# Shaping a nanobody against a SpoVG-like protein

The target is a SpoVG-like protein from Candidatus Deianiraea vastatrix.

Target sequence: MNDYVTEINIEIVKPQNGLIGFANIVIEGNIYLFGIAIYKKLNAEGYRLLYPKKNGFSLFHPINKETSIAIEEAIFSKLKSVINKSCEGYDRYNSDNNSSL

Starting nanobody, numbered sequentially along the chain: QVQLVESGGGSVQAGGSLRLSCAASGSIDNIDLTGWYRQAPGKQRELVAAIFSDGDTDYADFVKGRFTISRDNAKNTVYLQMNSLKPEDTAVYYCKALSIIVSGSIPVYDYWGQGTQVTVSS

Predicted starting complex, target first:
């Protein structure tokens, strides 16, 4: 299986209105794509991507379903790894700090 | 800048229906999603439903199956069809638009309407 997405960097932000972070990716080792927003849906376990726009025009987006799924699978797999690591640290940090209040 | 005007609120008996409208004007080309929020007295504002620019939707569990969000692009208007209304749906309903701008630290802009009252009596 070829790795279509060869690099993924996730930045988690303070959650606001479903927005939880941003992804920057490298396609096939050659193309850097910046600023893909990550939205967490309310009534389903899952996420969706928002591809960046300027003045109503898409800056980039997948043009077929296969590419869209490949990007989504790569980003969401990495995101789950990042969230699991943060949850472990968050749980210990939050427990220690709250007991001092 | 984006301006949002809500309408369609009012009083209904339990089991009734209302349709809320959110008309958008101004610099609307960058809107990524539009949502309906509600706030009951003494409670925090909560997301009810959202519709994305590509037509995908997101619903809170508490309104599942009773409410439908939709958009008329020709009128730049988002609707919330509310069926099988319950007294616990009584709240001020707010329309919100969200715009994400590409940059390193990507700013997010929220635009809010003034709200429309929905009252559901027993």
């Amino acid at each position: 299986m070829n790795d279509y997405v060869t690099e993924i960097n996730i930045e988690i932000v303070k959650p606001q209105n479903g927005l939880i972070g941003f992804a920057n990716i490298v396609i096939e080792g050659n193309i850097y794509l910046f600023g893909i927003a990550i939205y967490k849906k309310l009534n389903a376990e899952g996420y969706r991507l928002l591809y960046p726009k300027k003045n109503g025009f898409s800056l980039f987006h997948p043009i077929n379903k296969e590419t869209s799924i490949a990007i989504e699978e790569a980003i969401f797999s990495k995101l789950k790894s990042v969230i699991n690591k943060s949850c472990e640290g968050y749980d210990r940090y939050n427990s220690d700090n709250n007991s001092s209040l | 800048q984006v301006q949002l005007v809500e309408s369609g609120g009012g009083s209904v008996q339990a089991g009734g229906s209302l349709r809320l409208s959110c008309a958008a004007s101004g610099s609307i080309d960058n809107i990524d999603l539009t949502g309906w929020y509600r706030q009951a007295p003494g409670k925090q504002r909560e997301l009810v439903a959202a519709i994305f620019s590509d037509g995908d939707t997101d619903y809170a569990d508490f309104v599942k199956g009773r409410f439908t969000i939709s958009r008329d692009n020709a009128k730049n208007t988002v609707y919330l069809q509310m069926n099988s209304l319950k007294p616990e749906d009584t709240a001020v309903y707010y329309c919100k638009a969200l715009s994400i701008i590409v940059s390193g630290s990507i700013p997010v802009y929220d635009y809010w309407g003034q709200g429309t009252q929905v009252t559901v009596s027993s």

Every structure and every effect on binding described here is a computed prediction, not a measurement.

## Contacts across the three CDRs

The first step, L98I, is predicted to leave the binder no more or less sticky than the starting design, which serves as the reference. Leu98 in CDR3 only grazes target Asn17, and isoleucine grazes target Gln16 and Asn17. With so little contact, moving a branch in the side chain probably matters little. The swap is not kept.

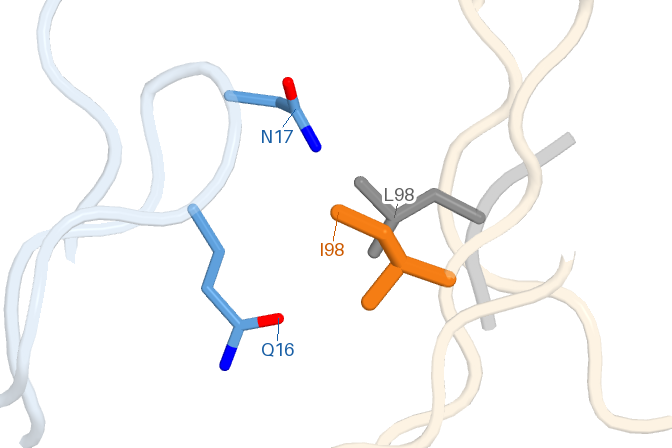
L98I near target Gln16 and Asn17, with the old side chain in gray, the new one in orange and target residues in blue. Each close-up shows one of several predicted models, with close polar atoms joined by dashes; the text goes by what most predictions agree on, which may be fewer bonds.

The predicted effect of Y59S + S103L is that binding gets neither stronger nor weaker. Tyr59 in CDR2 hydrogen-bonds to target Asn43 through its backbone, which serine does equally well. In CDR3, Ser103 brushes target Phe34, whereas leucine brushes target Lys54. Neither side chain does much at the interface, and the reference stands.

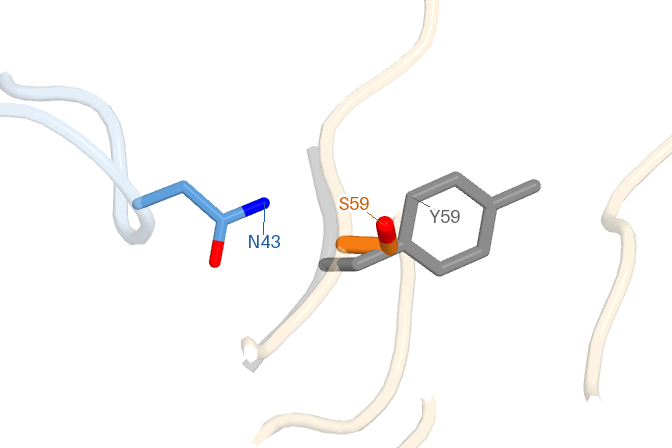
Y59S beside target Asn43.

Against the reference, N30I + F52K ranks lower for predicted binding, and the complex cannot be modelled reliably. In CDR1, isoleucine cannot make Asn30's hydrogen bonds to the backbone of target Asn55 and Gly56. In CDR2, Phe52 rests against target Tyr39, Arg48 and Leu50, so lysine would bring a positive charge to a largely nonpolar site beside an arginine. Either swap could be responsible, and both are dropped.

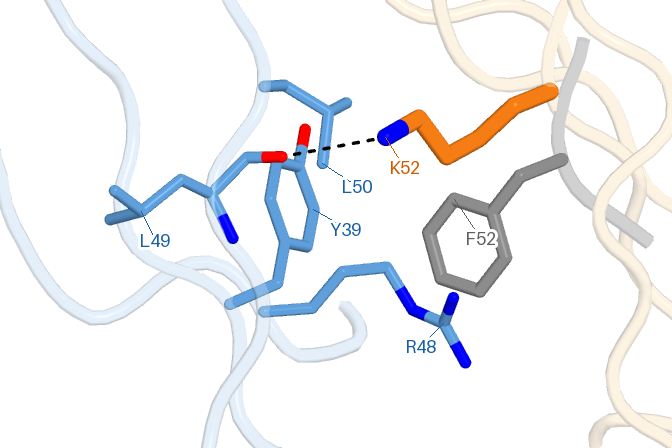
F52K with target Tyr39, Arg48, Leu49 and Leu50.

N30W + D54Q is expected to make the binder less sticky, again without a trustworthy binding geometry. Bulky tryptophan replaces the small hydrogen-bonding Asn30, while neutral glutamine cannot reproduce the salt bridge between Asp54 in CDR2 and target Arg48. Both pairs that remove Asn30 fare poorly, but neither isolates its contribution. The reference is unchanged.

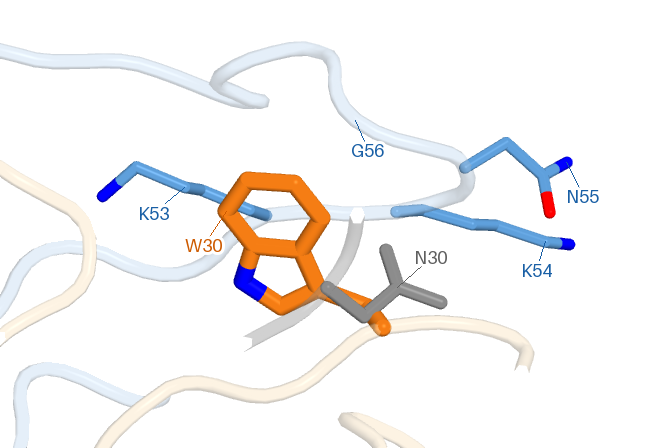
N30W with target Lys53, Lys54, Asn55 and Gly56.

With D56E, modelled binding stays about the same. Asp56 in CDR2 forms salt bridges with target Lys41 and Arg48, and glutamate preserves them while also lying against that arginine. These long, flexible partners seem to accept an acid of either length. Asp56 stays.

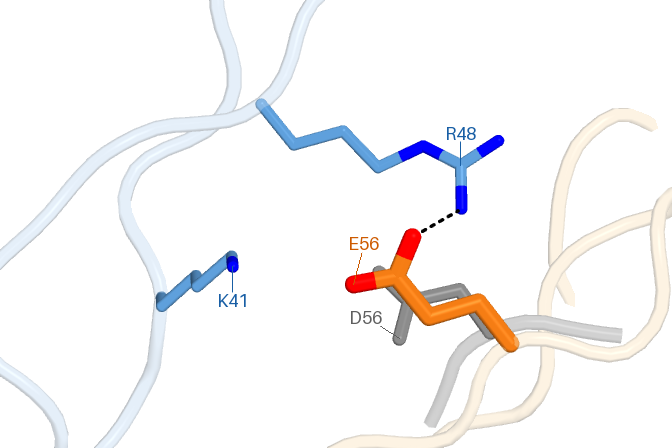
D56E with target Lys41 and Arg48.

The S103R variant ranks below the reference for predicted binding and has no dependable placement on the target. Ser103 has only slight contact with target Phe34, so there is little to lose directly. Leucine was tolerated here, which suggests that the trouble is arginine's charge or reach, perhaps because target Lys54 is nearby. The swap is discarded.

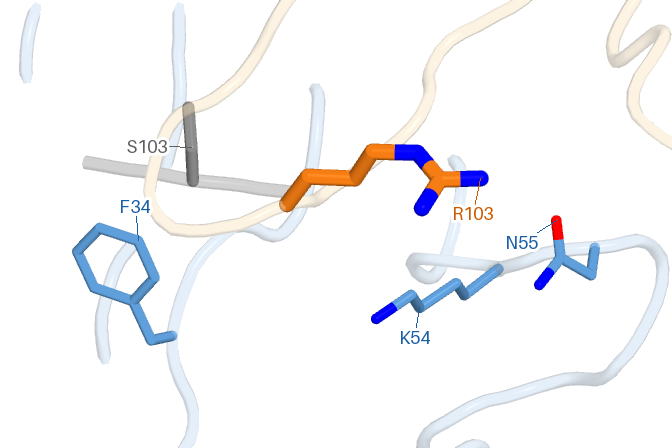
S103R, laid onto the earlier design's pose, with target Phe34, Lys54 and Asn55.

I28T + V108L leaves the binder's predicted stickiness essentially unchanged. Position 28 in CDR1 makes no lasting contact with either side chain. In CDR3, Val108 sits against target Leu19, and leucine extends this contact to target Gln16. Elsewhere, binder Lys64 gains a salt bridge with target Glu45, but binder Ile100 loses touch with target Phe22. Gains and losses may cancel, and neither swap is kept.

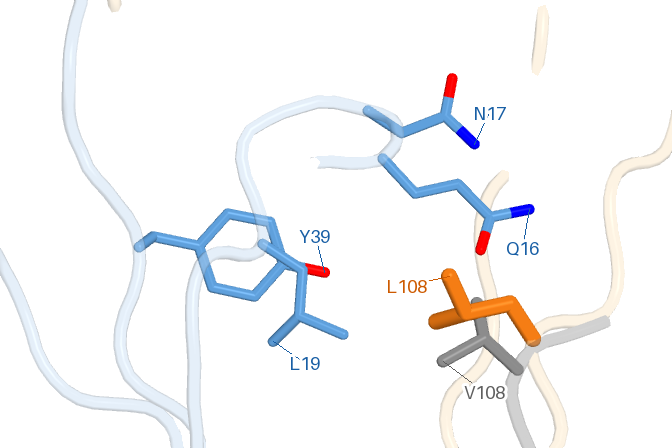
V108L with target Gln16, Asn17, Leu19 and Tyr39.

The computed effect of I101T is neither stronger nor weaker binding. Although it lies in CDR3, position 101 does not steadily engage the target as isoleucine or as threonine, which probably explains its indifference to polarity. A hydrogen bond from binder Ser53 to target Lys53 disappears at no evident cost. The starting design remains the reference.

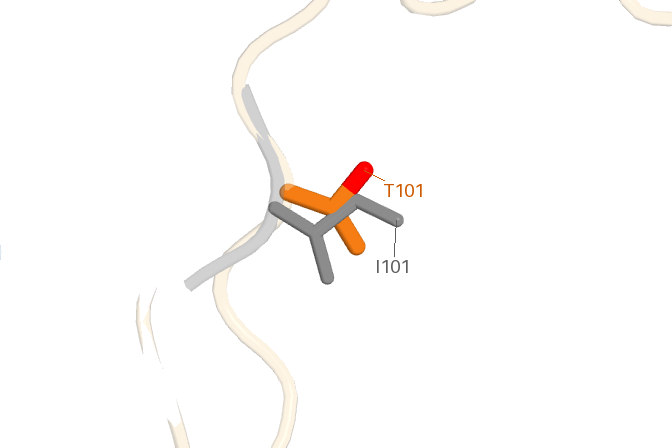
I101T, with no target residue close enough to be drawn.

## Around target Tyr39 and Leu50

Benchmarked against the reference, F52L ranks higher for predicted binding. Leucine keeps the phenylalanine's contacts with target Tyr39 and Leu50 and, in this model, gives up the one with target Arg48. Elsewhere, the backbone of binder Leu33 hydrogen-bonds to target Asn17, framework Leu47 settles against that same residue, and binder Lys96 hydrogen-bonds to target Gln16. Meanwhile, CDR1 loses hydrogen bonds to target Lys53 and Gly56, and binder Val102 leaves target Pro52.

A plausible reading is that a smaller side chain, still nonpolar, lets the nanobody seat itself better against the target loop carrying Gln16 and Asn17. This variant becomes the reference.

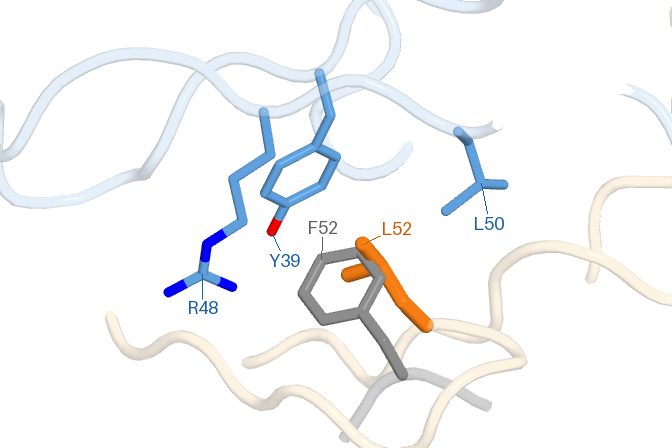
F52L with target Tyr39, Arg48 and Leu50.

D32Q + V108I is predicted to render the binder stickier. Asp32 in CDR1 began with a salt bridge to target Lys53, but has no steady partner in the current reference. Glutamine lightly contacts the target from Leu50 to Lys53. At position 108, isoleucine keeps valine's contacts with target Leu19 and Phe22. Binder Asp29 also comes against target Asn55, and binder Val102 against target Pro52 and Leu59. Removing an unpaired charge may help, as may filling a nonpolar patch more fully, but the credit cannot be divided. Both swaps are carried forward.

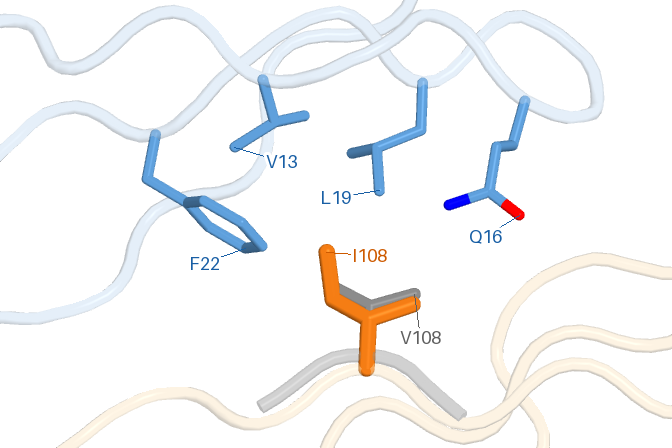
V108I with target Val13, Gln16, Leu19 and Phe22.

The predicted effect of S53N + D54F is much weaker binding, with no reliable model of the complex. In the present reference, these CDR2 residues only skim the surface, Ser53 at target Leu50 and Lys53, and Asp54 at target Leu50. Such light contacts do not explain so large a loss. Bigger side chains may crowd the interface or distort the loop, and the pair is rejected.

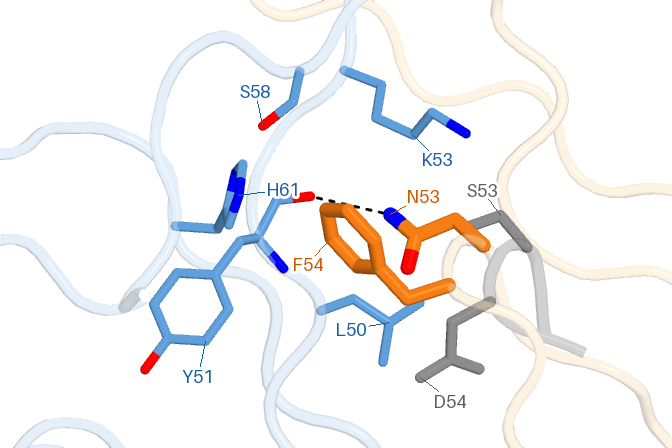
S53N + D54F with target Leu50, Tyr51, Lys53, Ser58 and His61.

L52Y ranks far below the reference for predicted binding. Tyrosine touches target Arg48 as well as leucine's partners, target Tyr39 and Leu50. Binder Gln32 gains contacts with the latter two, and binder Asp58 forms a salt bridge with target Arg48. However, binder Leu33 loses its contacts with target Leu19, Tyr39 and Leu50. Since leucine also outperforms phenylalanine, a ring here may hold neighboring parts of the binder off the surface. Leu52 stays.

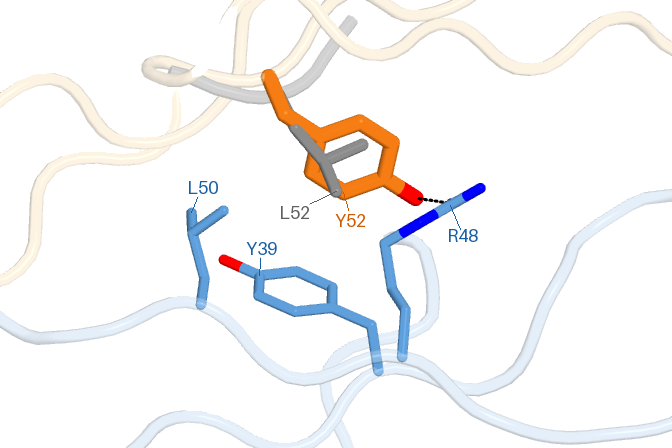
L52Y with target Tyr39, Arg48 and Leu50.

## The CDR3 patch and the flanks of CDR2

I106E + I108N is expected to make the binder far less sticky, and its position on the target becomes uncertain. Ile106 covers target Phe22, Phe34 and Gly35, while Ile108 covers target Leu19 and Phe22. Burying an acid and an amide there would strip them of water while offering few polar partners in return. That probably accounts for the loss, though the share of each swap is unknown. Both isoleucines stay.

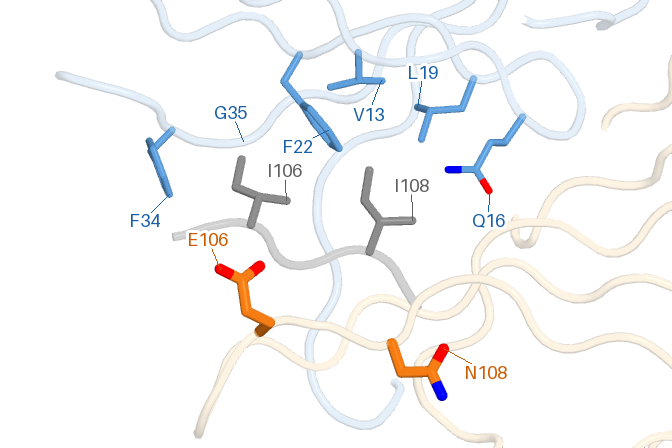
I106E + I108N, laid onto the earlier design's pose, with target Val13, Gln16, Leu19, Phe22, Phe34 and Gly35.

With D58E, modelled binding gets much weaker, and no convincing complex emerges. Asp58 in CDR2 nestles against target Tyr39, Lys41 and Leu42, hydrogen-bonding to the tyrosine and to the leucine's backbone. Glutamate has the same charge, but its extra methylene probably carries the acid group past these partners. The swap that was harmless at position 56 is thus rejected here, where a backbone partner has less freedom to adjust.

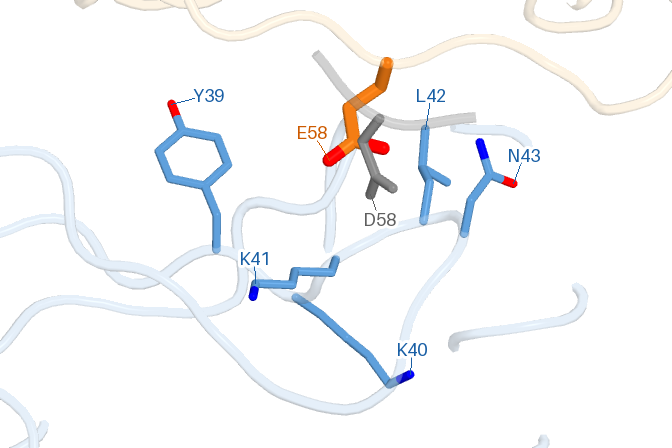
D58E with target Tyr39, Lys40, Lys41, Leu42 and Asn43.

Next to the reference, S53K + I100V ranks far lower for predicted binding and yields no credible bound arrangement. Lysine puts a long, positive side chain where binder Ser53 brushes target Leu50 and Lys53. Valine shortens binder Ile100, which lies against target Leu19 and Phe22. Crowding, charge repulsion or poorer nonpolar contact could each contribute. Neither swap is adopted.

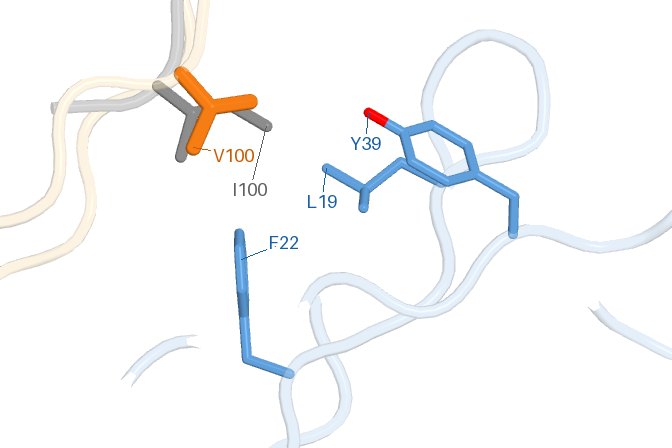
I100V with target Leu19, Phe22 and Tyr39.

## CDR1 and CDR3 near target Asn17 and Phe22

L33S is predicted to render the binder far stickier. Leu33 in CDR1 makes nonpolar contacts with target Leu19, Tyr39 and Leu50. Serine stays against that tyrosine and hydrogen-bonds to it, and also bonds to target Asn17 through both side chain and backbone. Neighboring binder Gln32 now lies against target Tyr39 and Leu50 and hydrogen-bonds to the tyrosine. In exchange, binder Asp58 lets go of target Tyr39, and binder Lys96 no longer rests against target Asn17.

The site looks hydrophobic from leucine's contacts, yet it holds polar groups that a leucine side chain cannot satisfy. A small hydroxyl side chain apparently supplies them with a partner and makes room for Gln32. This variant becomes the reference.

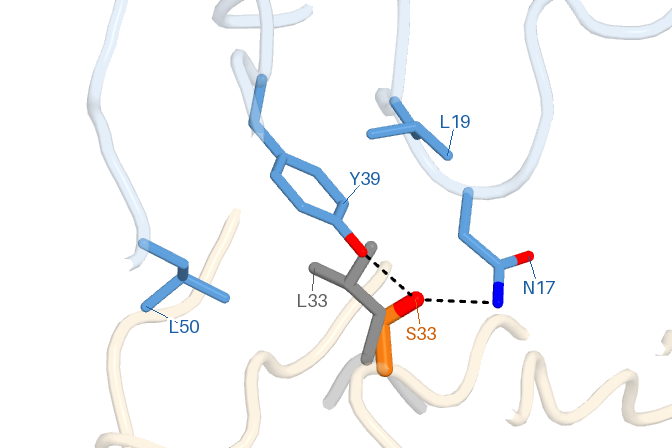
L33S with target Asn17, Leu19, Tyr39 and Leu50.

The computed effect of D110F is weaker binding. Asp110 in CDR3 only grazes target Gln16 in this reference, and phenylalanine does no more, while binder Val102 loses contact with target Pro52. The local contacts offer no clear explanation, although the aspartate may help shape the loop. It is retained.

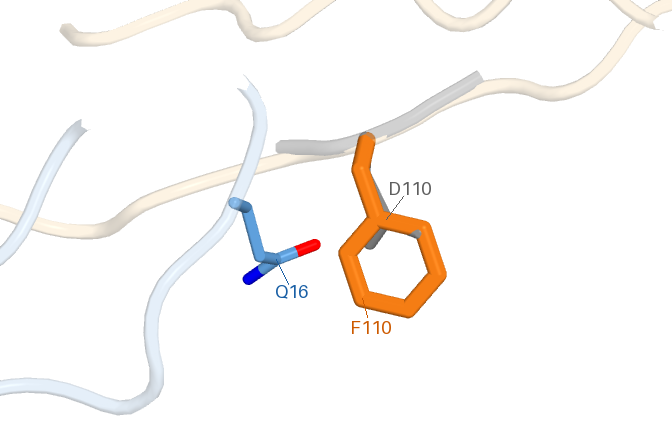
D110F beside target Gln16.

I106V ranks about level with the reference for predicted binding. Valine keeps isoleucine's contacts with target Phe22 and Phe34 but no longer reaches target Gly35, and binder Val102 again parts from target Pro52. Covering the aromatic rings with a nonpolar side chain seems to be enough at this position. Ile106 stays.

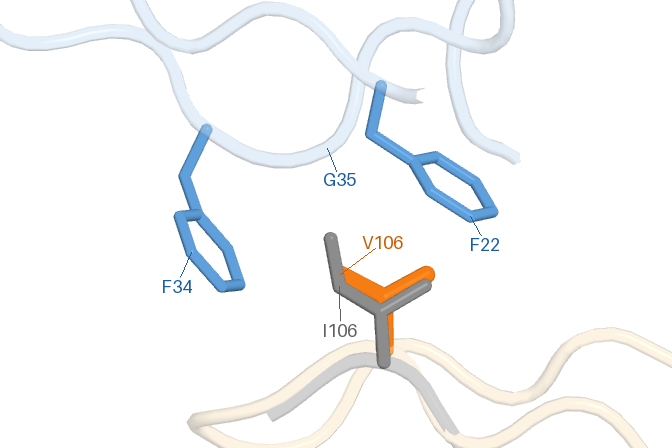
I106V with target Phe22, Phe34 and Gly35.

## What the target wants from a binder

The best design overall carries D32Q + L33S + F52L + V108I. Its predicted binding is far better than that of the start, and its interface is modelled with confidence.

Final sequence: QVQLVESGGGSVQAGGSLRLSCAASGSIDNIQSTGWYRQAPGKQRELVAAILSDGDTDYADFVKGRFTISRDNAKNTVYLQMNSLKPEDTAVYYCKALSIIVSGSIPIYDYWGQGTQVTVSS

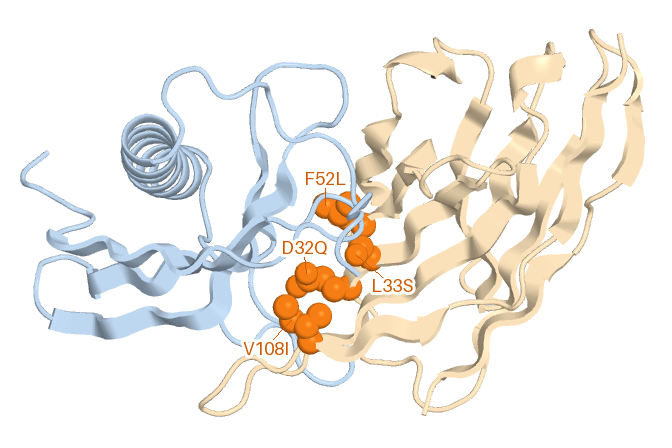
The whole final complex, with the target in pale blue, the binder in pale orange and the side chains that differ from the start as orange spheres.

Around target Asn17, Tyr39 and Leu50, the predictions favor modest size and well-placed hydrogen bonds. Serine suits binder position 33, with Gln32 beside it, and leucine suits position 52 better than either aromatic residue tried. Framework Tyr37 and CDR3 Lys96 add hydrogen bonds to the target loop holding Gln16 and Asn17.

Over target Phe22, Phe34 and their nonpolar neighbors, the models favor aliphatic side chains, supplied by binder Ile100, Val102, Ile106 and Ile108. Positions 106 and 108 allow some variation in size, but making both polar is strongly disfavored.

Near target Lys41 and Arg48, the predictions favor keeping the CDR2 acids. Binder position 56 accepts aspartate or glutamate, whereas position 58, which bonds to the backbone of target Leu42, calls for the shorter aspartate.

The models also argue against arginine at binder position 103 and phenylalanine at 110. Replacing binder Asn30 or enlarging Ser53 and Asp54 looks risky too, though that evidence comes only from paired swaps.